User: What is the target, and where does the binder sit on it? I have these sequences.

Target: MEIKTIGAENLLSPWDKEVENTVKEGKRQFSEILNNALDNVNRLQLESDEYRNLLITGEIDNLHDVTIAQEKANIALQLTLSIRNKILEAYREIMRMQI

Starting binder: SKKEKLKKESKELDKAEKELGRILEDDDLSIEELREKNRKALRKQFDILVEEFGFSPEQAKEILIDFVKETMEIVEKALSSPAFKKRLEEYLNQ

Predicted starting complex, target first:
Amino acid sequence: MEIKTIGAENLLSPWDKEVENTVKEGKRQFSEILNNALDNVNRLQLESDEYRNLLITGEIDNLHDVTIAQEKANIALQLTLSIRNKILEAYREIMRMQI
Amino acid sequence: SKKEKLKKESKELDKAEKELGRILEDDDLSIEELREKNRKALRKQFDILVEEFGFSPEQAKEILIDFVKETMEIVEKALSSPAFKKRLEEYLNQ
Repeated sequence: MEIKTIGAENLLSPWDKEVENTVKEGKRQFSEILNNALDNVNRLQLESDEYRNLLITGEIDNLHDVTIAQEKANIALQLTLSIRNKILEAYREIMRMQI
Repeated sequence: SKKEKLKKESKELDKAEKELGRILEDDDLSIEELREKNRKALRKQFDILVEEFGFSPEQAKEILIDFVKETMEIVEKALSSPAFKKRLEEYLNQ
């Protein structure tokens, strides 16, 4: 029985590249969502420090807003550490995975 | 103008907190329940890579490892920023 010859670079390559690109795009989309969320948290840490400085210089006088910004920055730190721990657990599960 | 800018930035803090909360959806789970959920999700992702995308089991596992490594790099970059380092040091020195 003759197996139909497939020009691997011509026939399988388009399919393989489409599958590979789809996987890469899925990883890129999740990574972008996570990176954007963490970049926003980091930027807001810096802006919370600016709130504090503006309060010190007297350019704003709303201590309540500064306190809220500080509490949210603490929460964002704790959430970031929680994400790190969940990723470490996922790594451990992959390493245990039987293939 | 500065007051208006600060109100916009305070709303950005709320938005960022909500985005991170969506990523962490299952905060109420015990550690064991979280591990089981992760195990099932990772197996499902592995099966999709093999059965629907046609990767070998070894390739699928490596893809998952690479994904986790890239994700950890993003988190470690955020944790390494000067703002996070300063806040973490303040928290630990209390």

Reply: The target is FliE, a flagellar hook-basal body protein from Bacillota. The site is a long, mostly helical surface, with hydrophobic residues such as Leu34, Leu38, Ile87 and Ile94 among charged ones such as Lys27, Arg84 and Lys86. The 94-residue minibinder meets it with four helices. All structures and outcomes here are computational predictions, and none comes from an assay.

User: Each trial is compared with the best design so far, the parent sequence. What does I63Y+S81T do?

Reply: It ranks better and becomes the parent sequence. In binder helix 3, Ile63 only grazes target Val23, whereas Tyr63 rests against Val23 and Lys27. In a binder loop, Thr81 keeps serine's hydrogen bond to target Asn42 and adds packing there. Both larger side chains plausibly fill spare room, but neither mutation can be credited alone.

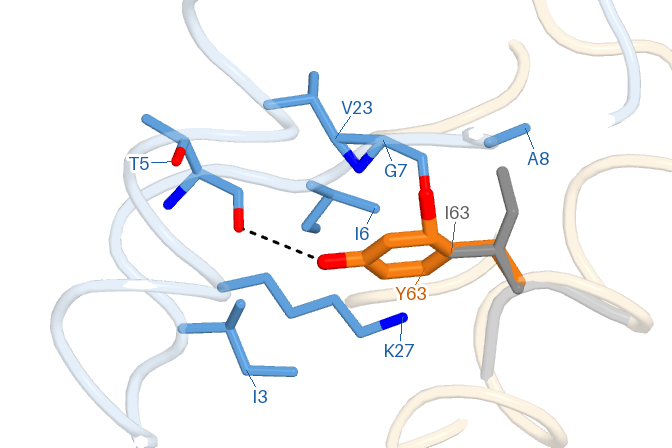
I63Y with the old side chain gray, the new one orange and target residues, including Val23 and Lys27, blue. The close-ups each come from a single predicted structure, whose polar contacts are dashed; the text follows the consensus of the predictions, so the two can differ.

User: What about L6S?

Reply: It is predicted to be neutral, so the parent sequence stays. Leu6 in binder helix 1 touches target Tyr51, while serine finds no lasting partner. That contact seems to contribute little in this pose.

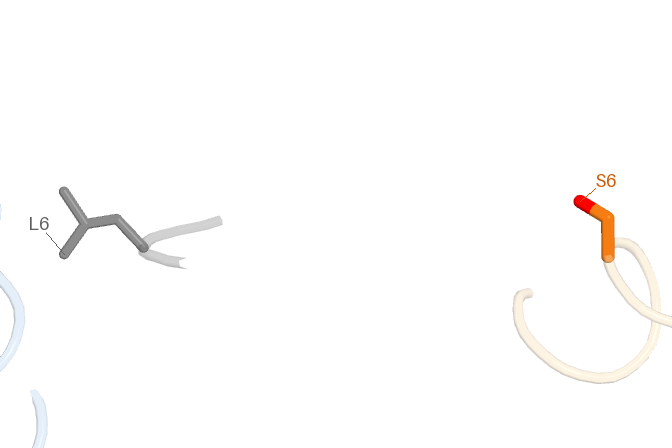
L6S, with the old binder overlaid on the new pose.

User: How does F55L+F84W fare?

Reply: It ranks worse and is dropped. The binder's loop residue Phe55 lies against target Val23, but leucine only brushes Leu11 and Val19. In binder helix 4, Trp84 keeps phenylalanine's contacts with target Val41, Asn42 and Leu77, adding Gln45, Ala76 and a hydrogen bond to Asn42. Either mutation could be responsible for the decline.

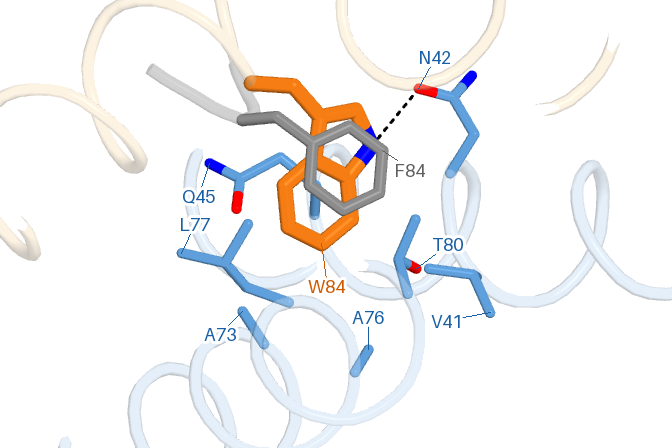
F84W among target residues including Val41, Asn42, Gln45 and Leu77.

User: And L34D?

Reply: The ranking is about the same, and the binder keeps Leu34. This helix 2 position trades nonpolar contact with target Lys86 for a salt bridge. Lysine has both a hydrocarbon stem and a charged tip, which may explain why either partner serves.

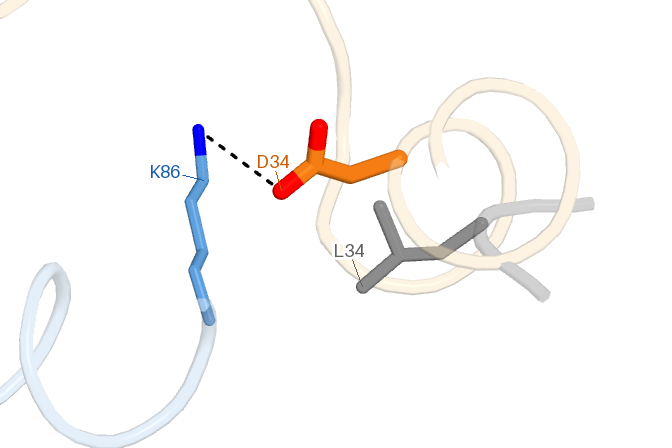
L34D beside target Lys86.

User: What happens with E76D?

Reply: Predicted binding is essentially unchanged, so Glu76 stays in binder helix 3. Both acids form a salt bridge with target Arg84, whose long side chain can apparently accommodate the shorter aspartate.

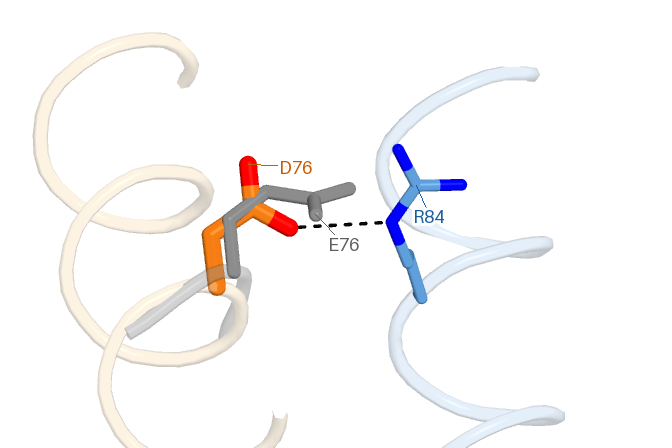
E76D beside target Arg84.

User: How about E52K?

Reply: This is a better predicted binder, and Lys52 joins the parent sequence. Neither residue at this helix 2 position holds a target contact, so there is no direct explanation. Elsewhere, binder Leu6 gains target Trp15 and Thr22, and binder Leu24 gains Ile87, while some contacts lapse, including the salt bridge from binder Lys86 to target Asp49. The charge reversal may act indirectly, through the pose.

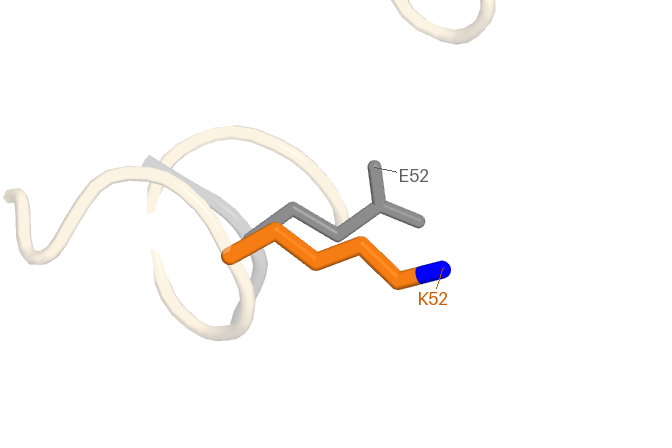
E52K, with no target residue near enough to draw.

User: What does E58K do?

Reply: It ranks about level and is not kept. Glu58 in binder helix 3 lies against Ile99, the target's last residue, and lysine scarcely reaches it. This particular contact appears dispensable.

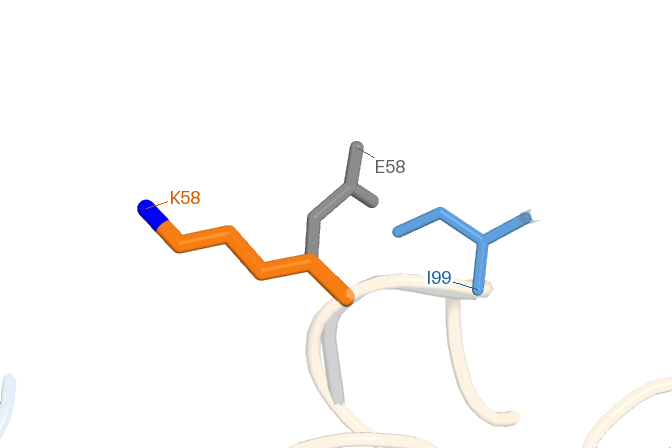
E58K beside target Ile99.

User: And R87F?

Reply: Predicted binding is weaker, so Arg87 stays in binder helix 4. Arginine lies along target Gln45, Ala73 and Leu77, close to the like-charged Arg52. Phenylalanine keeps that packing and adds target Asn74, but binder Ile65, Val75 and Leu79 lose target Met95, Leu38 and Arg84, respectively. A rigid ring may fit locally while unsettling helix 3.

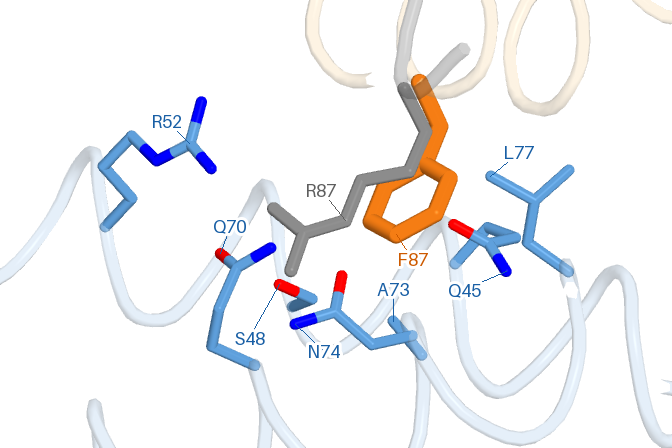
R87F among target residues including Gln45, Ala73, Asn74 and Leu77.

User: How does L42Y compare?

Reply: The mutation is predicted to be neutral and is left out. Leucine and tyrosine at this binder helix 2 position both meet target Ala90 and Ile94. There seems to be room for a ring, but no reward for it.

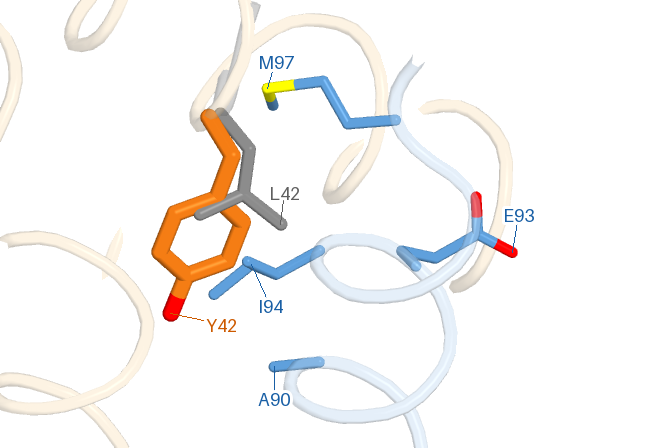
L42Y with target Ala90, Glu93, Ile94 and Met97.

User: What about A78L?

Reply: It is a poorer predicted binder, so alanine remains. Ala78 in binder helix 3 sits against target Leu38. Leucine extends to Val41 and Asn42 as well, while binder Thr81 loses both its hydrogen bond and its packing with Asn42. The added bulk probably crowds out that neighbor.

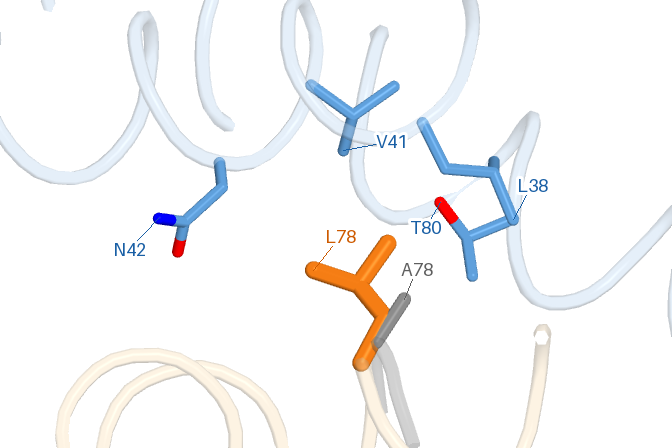
A78L with target Leu38, Val41, Asn42 and Thr80.

User: What comes of F84Q+R87K?

Reply: The pair ranks about the same, leaving the parent sequence unchanged. Binder Phe84 contacts target Val41, Leu77 and Thr80, whereas glutamine only skims that area. Binder Lys87 retains target Leu77 and exchanges arginine's other contacts for packing and a hydrogen bond with Asn74. The mutations could each be harmless or could offset one another.

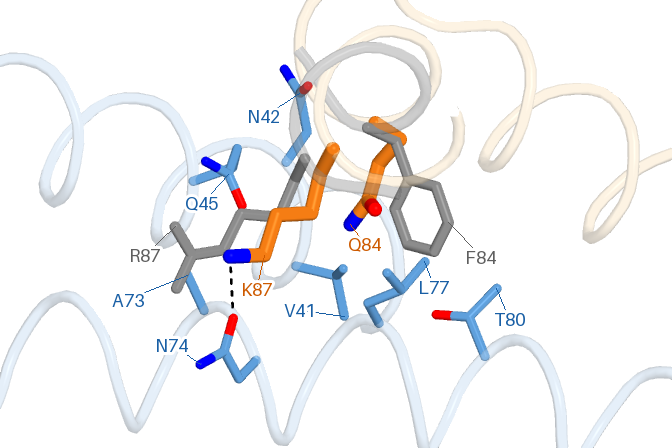
F84Q+R87K with target residues including Val41, Asn74 and Leu77.

User: And E90R?

Reply: Predicted binding hardly moves, and Glu90 stays. Its salt bridge from binder helix 4 to target Arg52 gives way to neighboring positive charges. That would usually be unfavorable, so this pairing seems to carry little weight.

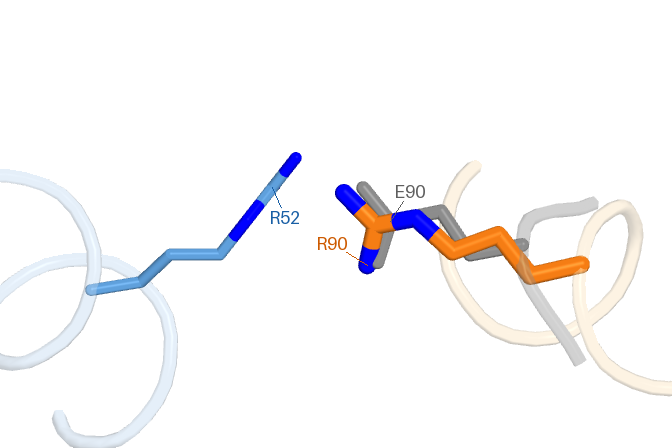
E90R beside target Arg52.

User: What does F84S do on its own?

Reply: It is predicted to be neutral and is not adopted. Serine gives up the ring's close fit against target Val41, Leu77 and Thr80 for glancing contacts, while binder Leu88 gains target Leu81. Along with the glutamine variant, this suggests binder position 84 does not need a large hydrophobic group.

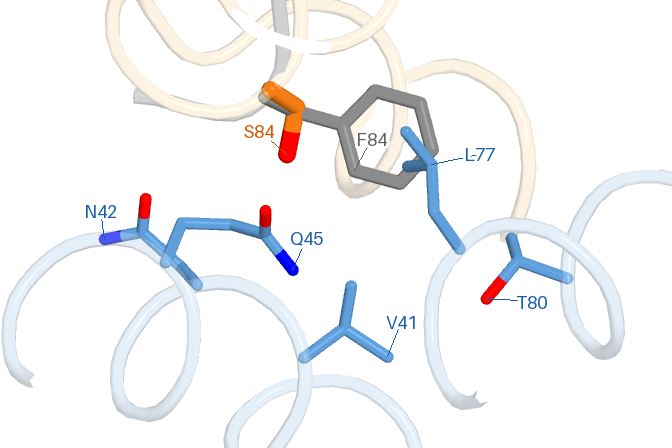
F84S with target residues including Val41, Leu77 and Thr80.

User: How does D66I fare?

Reply: It ranks worse, so Asp66 remains in binder helix 3. Both residues only graze target Lys27, leaving the result poorly explained by local contacts. Farther off, binder Leu6 loses target Trp15 and binder Phe55 loses Val23, which may contribute.

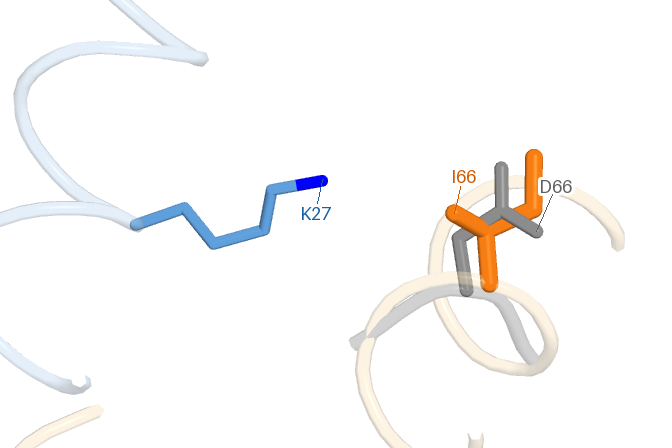
D66I beside target Lys27.

User: What about L20F?

Reply: Predicted binding is stronger, and Phe20 enters the parent sequence. In the preceding pose, Leu20 of binder helix 1 has no consistent target partner, whereas phenylalanine reaches target Ala90. Alanine's small side chain plausibly leaves space for a ring to cover. Binder Asn38 loses contact with target Glu93, apparently an affordable cost.

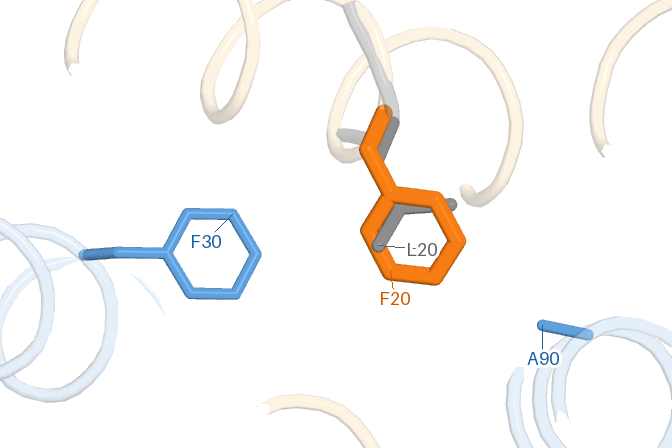
L20F with target Phe30 and Ala90.

User: And L6H?

Reply: This mutation is predicted to be deleterious and is discarded. Binder Leu6 now nestles among target Trp15, Glu18, Val19 and Thr22, and the more polar histidine retains only Val19. Serine's neutral result comes from a parent sequence in which Leu6 faces target Tyr51, so leucine seems to matter once it occupies this patch.

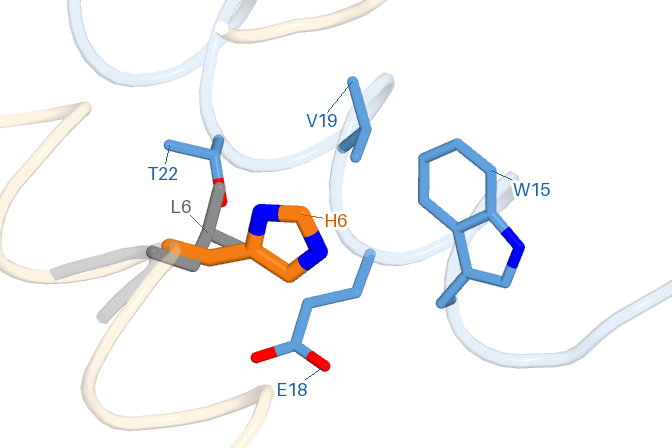
L6H with target Trp15, Glu18, Val19 and Thr22.

User: What happens with L6M+L24S?

Reply: The design ranks worse, and both leucines stay. Binder Met6, although hydrophobic, fails to hold the patch around target Trp15. Binder Leu24, also in helix 1, contacts target Ile83, Lys86 and Ile87 and makes a backbone hydrogen bond to Lys86, while serine merely brushes Leu79 and Lys86. Both positions lose packing, so their shares of the effect cannot be separated.

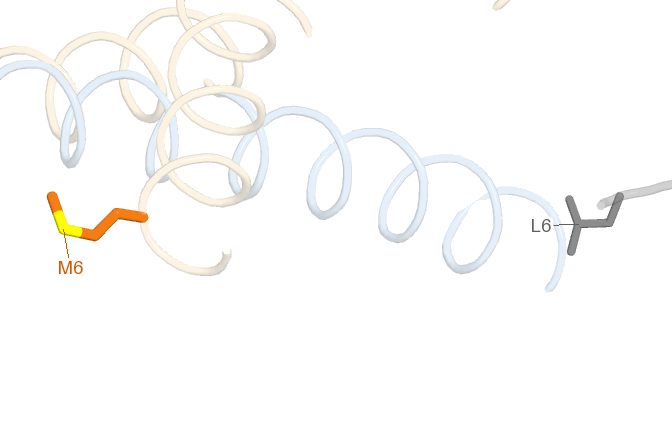
L6M, with the old binder overlaid on the new pose.

User: How about F20N+D26Q?

Reply: It is a poorer predicted binder and is set aside. The small, polar Asn20 loses the ring's contact with target Ala90, and Gln26 in the binder loop lacks aspartate's backbone hydrogen bond to target Lys86. Binder Ile23 also loses its bond to that lysine. The result fits a useful role for Phe20 without isolating it.

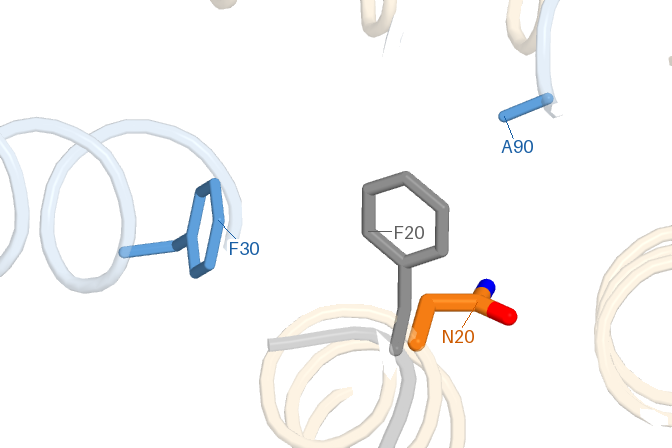
F20N with target Phe30 and Ala90.

User: What does E70Y do?

Reply: Predicted binding weakens, so Glu70 stays in binder helix 3. Glutamate both lies against target Lys27 and forms a salt bridge with it. Tyrosine touches target Lys27 and Ser31 but has no charge, suggesting that extra surface does not replace this ion pair.

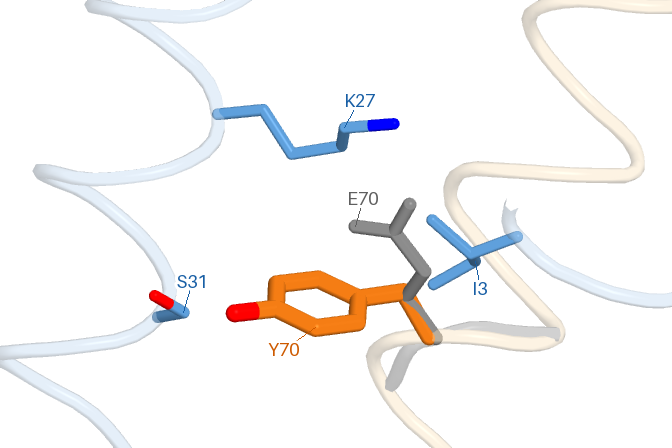
E70Y with target Ile3, Lys27 and Ser31.

User: Which design ranks best overall?

Reply: The one carrying L20F+E52K+I63Y+S81T. It ranks far better than the start, and its interface is predicted with confidence.

Its sequence: SKKEKLKKESKELDKAEKEFGRILEDDDLSIEELREKNRKALRKQFDILVEKFGFSPEQAKEYLIDFVKETMEIVEKALSTPAFKKRLEEYLNQ

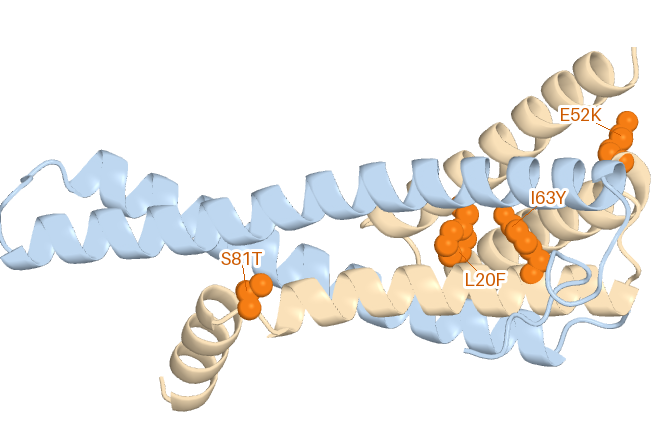
The whole final complex, with the target pale blue, the binder pale orange and side chains that differ from the start as orange spheres.

User: What does this target want from a binder?

Reply: The predictions favor broad hydrophobic contact. Binder Phe67, Val68, Met72, Ile74 and Val75 line the center of the modelled interface, though no trial varies them. In helix 1, the favored choices are leucine at 6 for the target's Trp15 patch, an aromatic ring at 20 over target Ala90, and probably leucine at 24. Binder Tyr63 and Thr81 are favored as a pair, as are an acid at 70 facing target Lys27 and, for unclear reasons, Lys52 and Asp66.

The predictions argue against bulk at binder position 78, a ring in place of the flexible, basic residue at 87, and F55L+F84W together. Binder positions 34, 42, 58, 76 and 90 tolerate the mutations tried, and 84 accepts smaller polar residues. Added bulk seems to help where it fills empty space, and is best avoided where it displaces a neighbor's contacts or removes the salt bridge to target Lys27.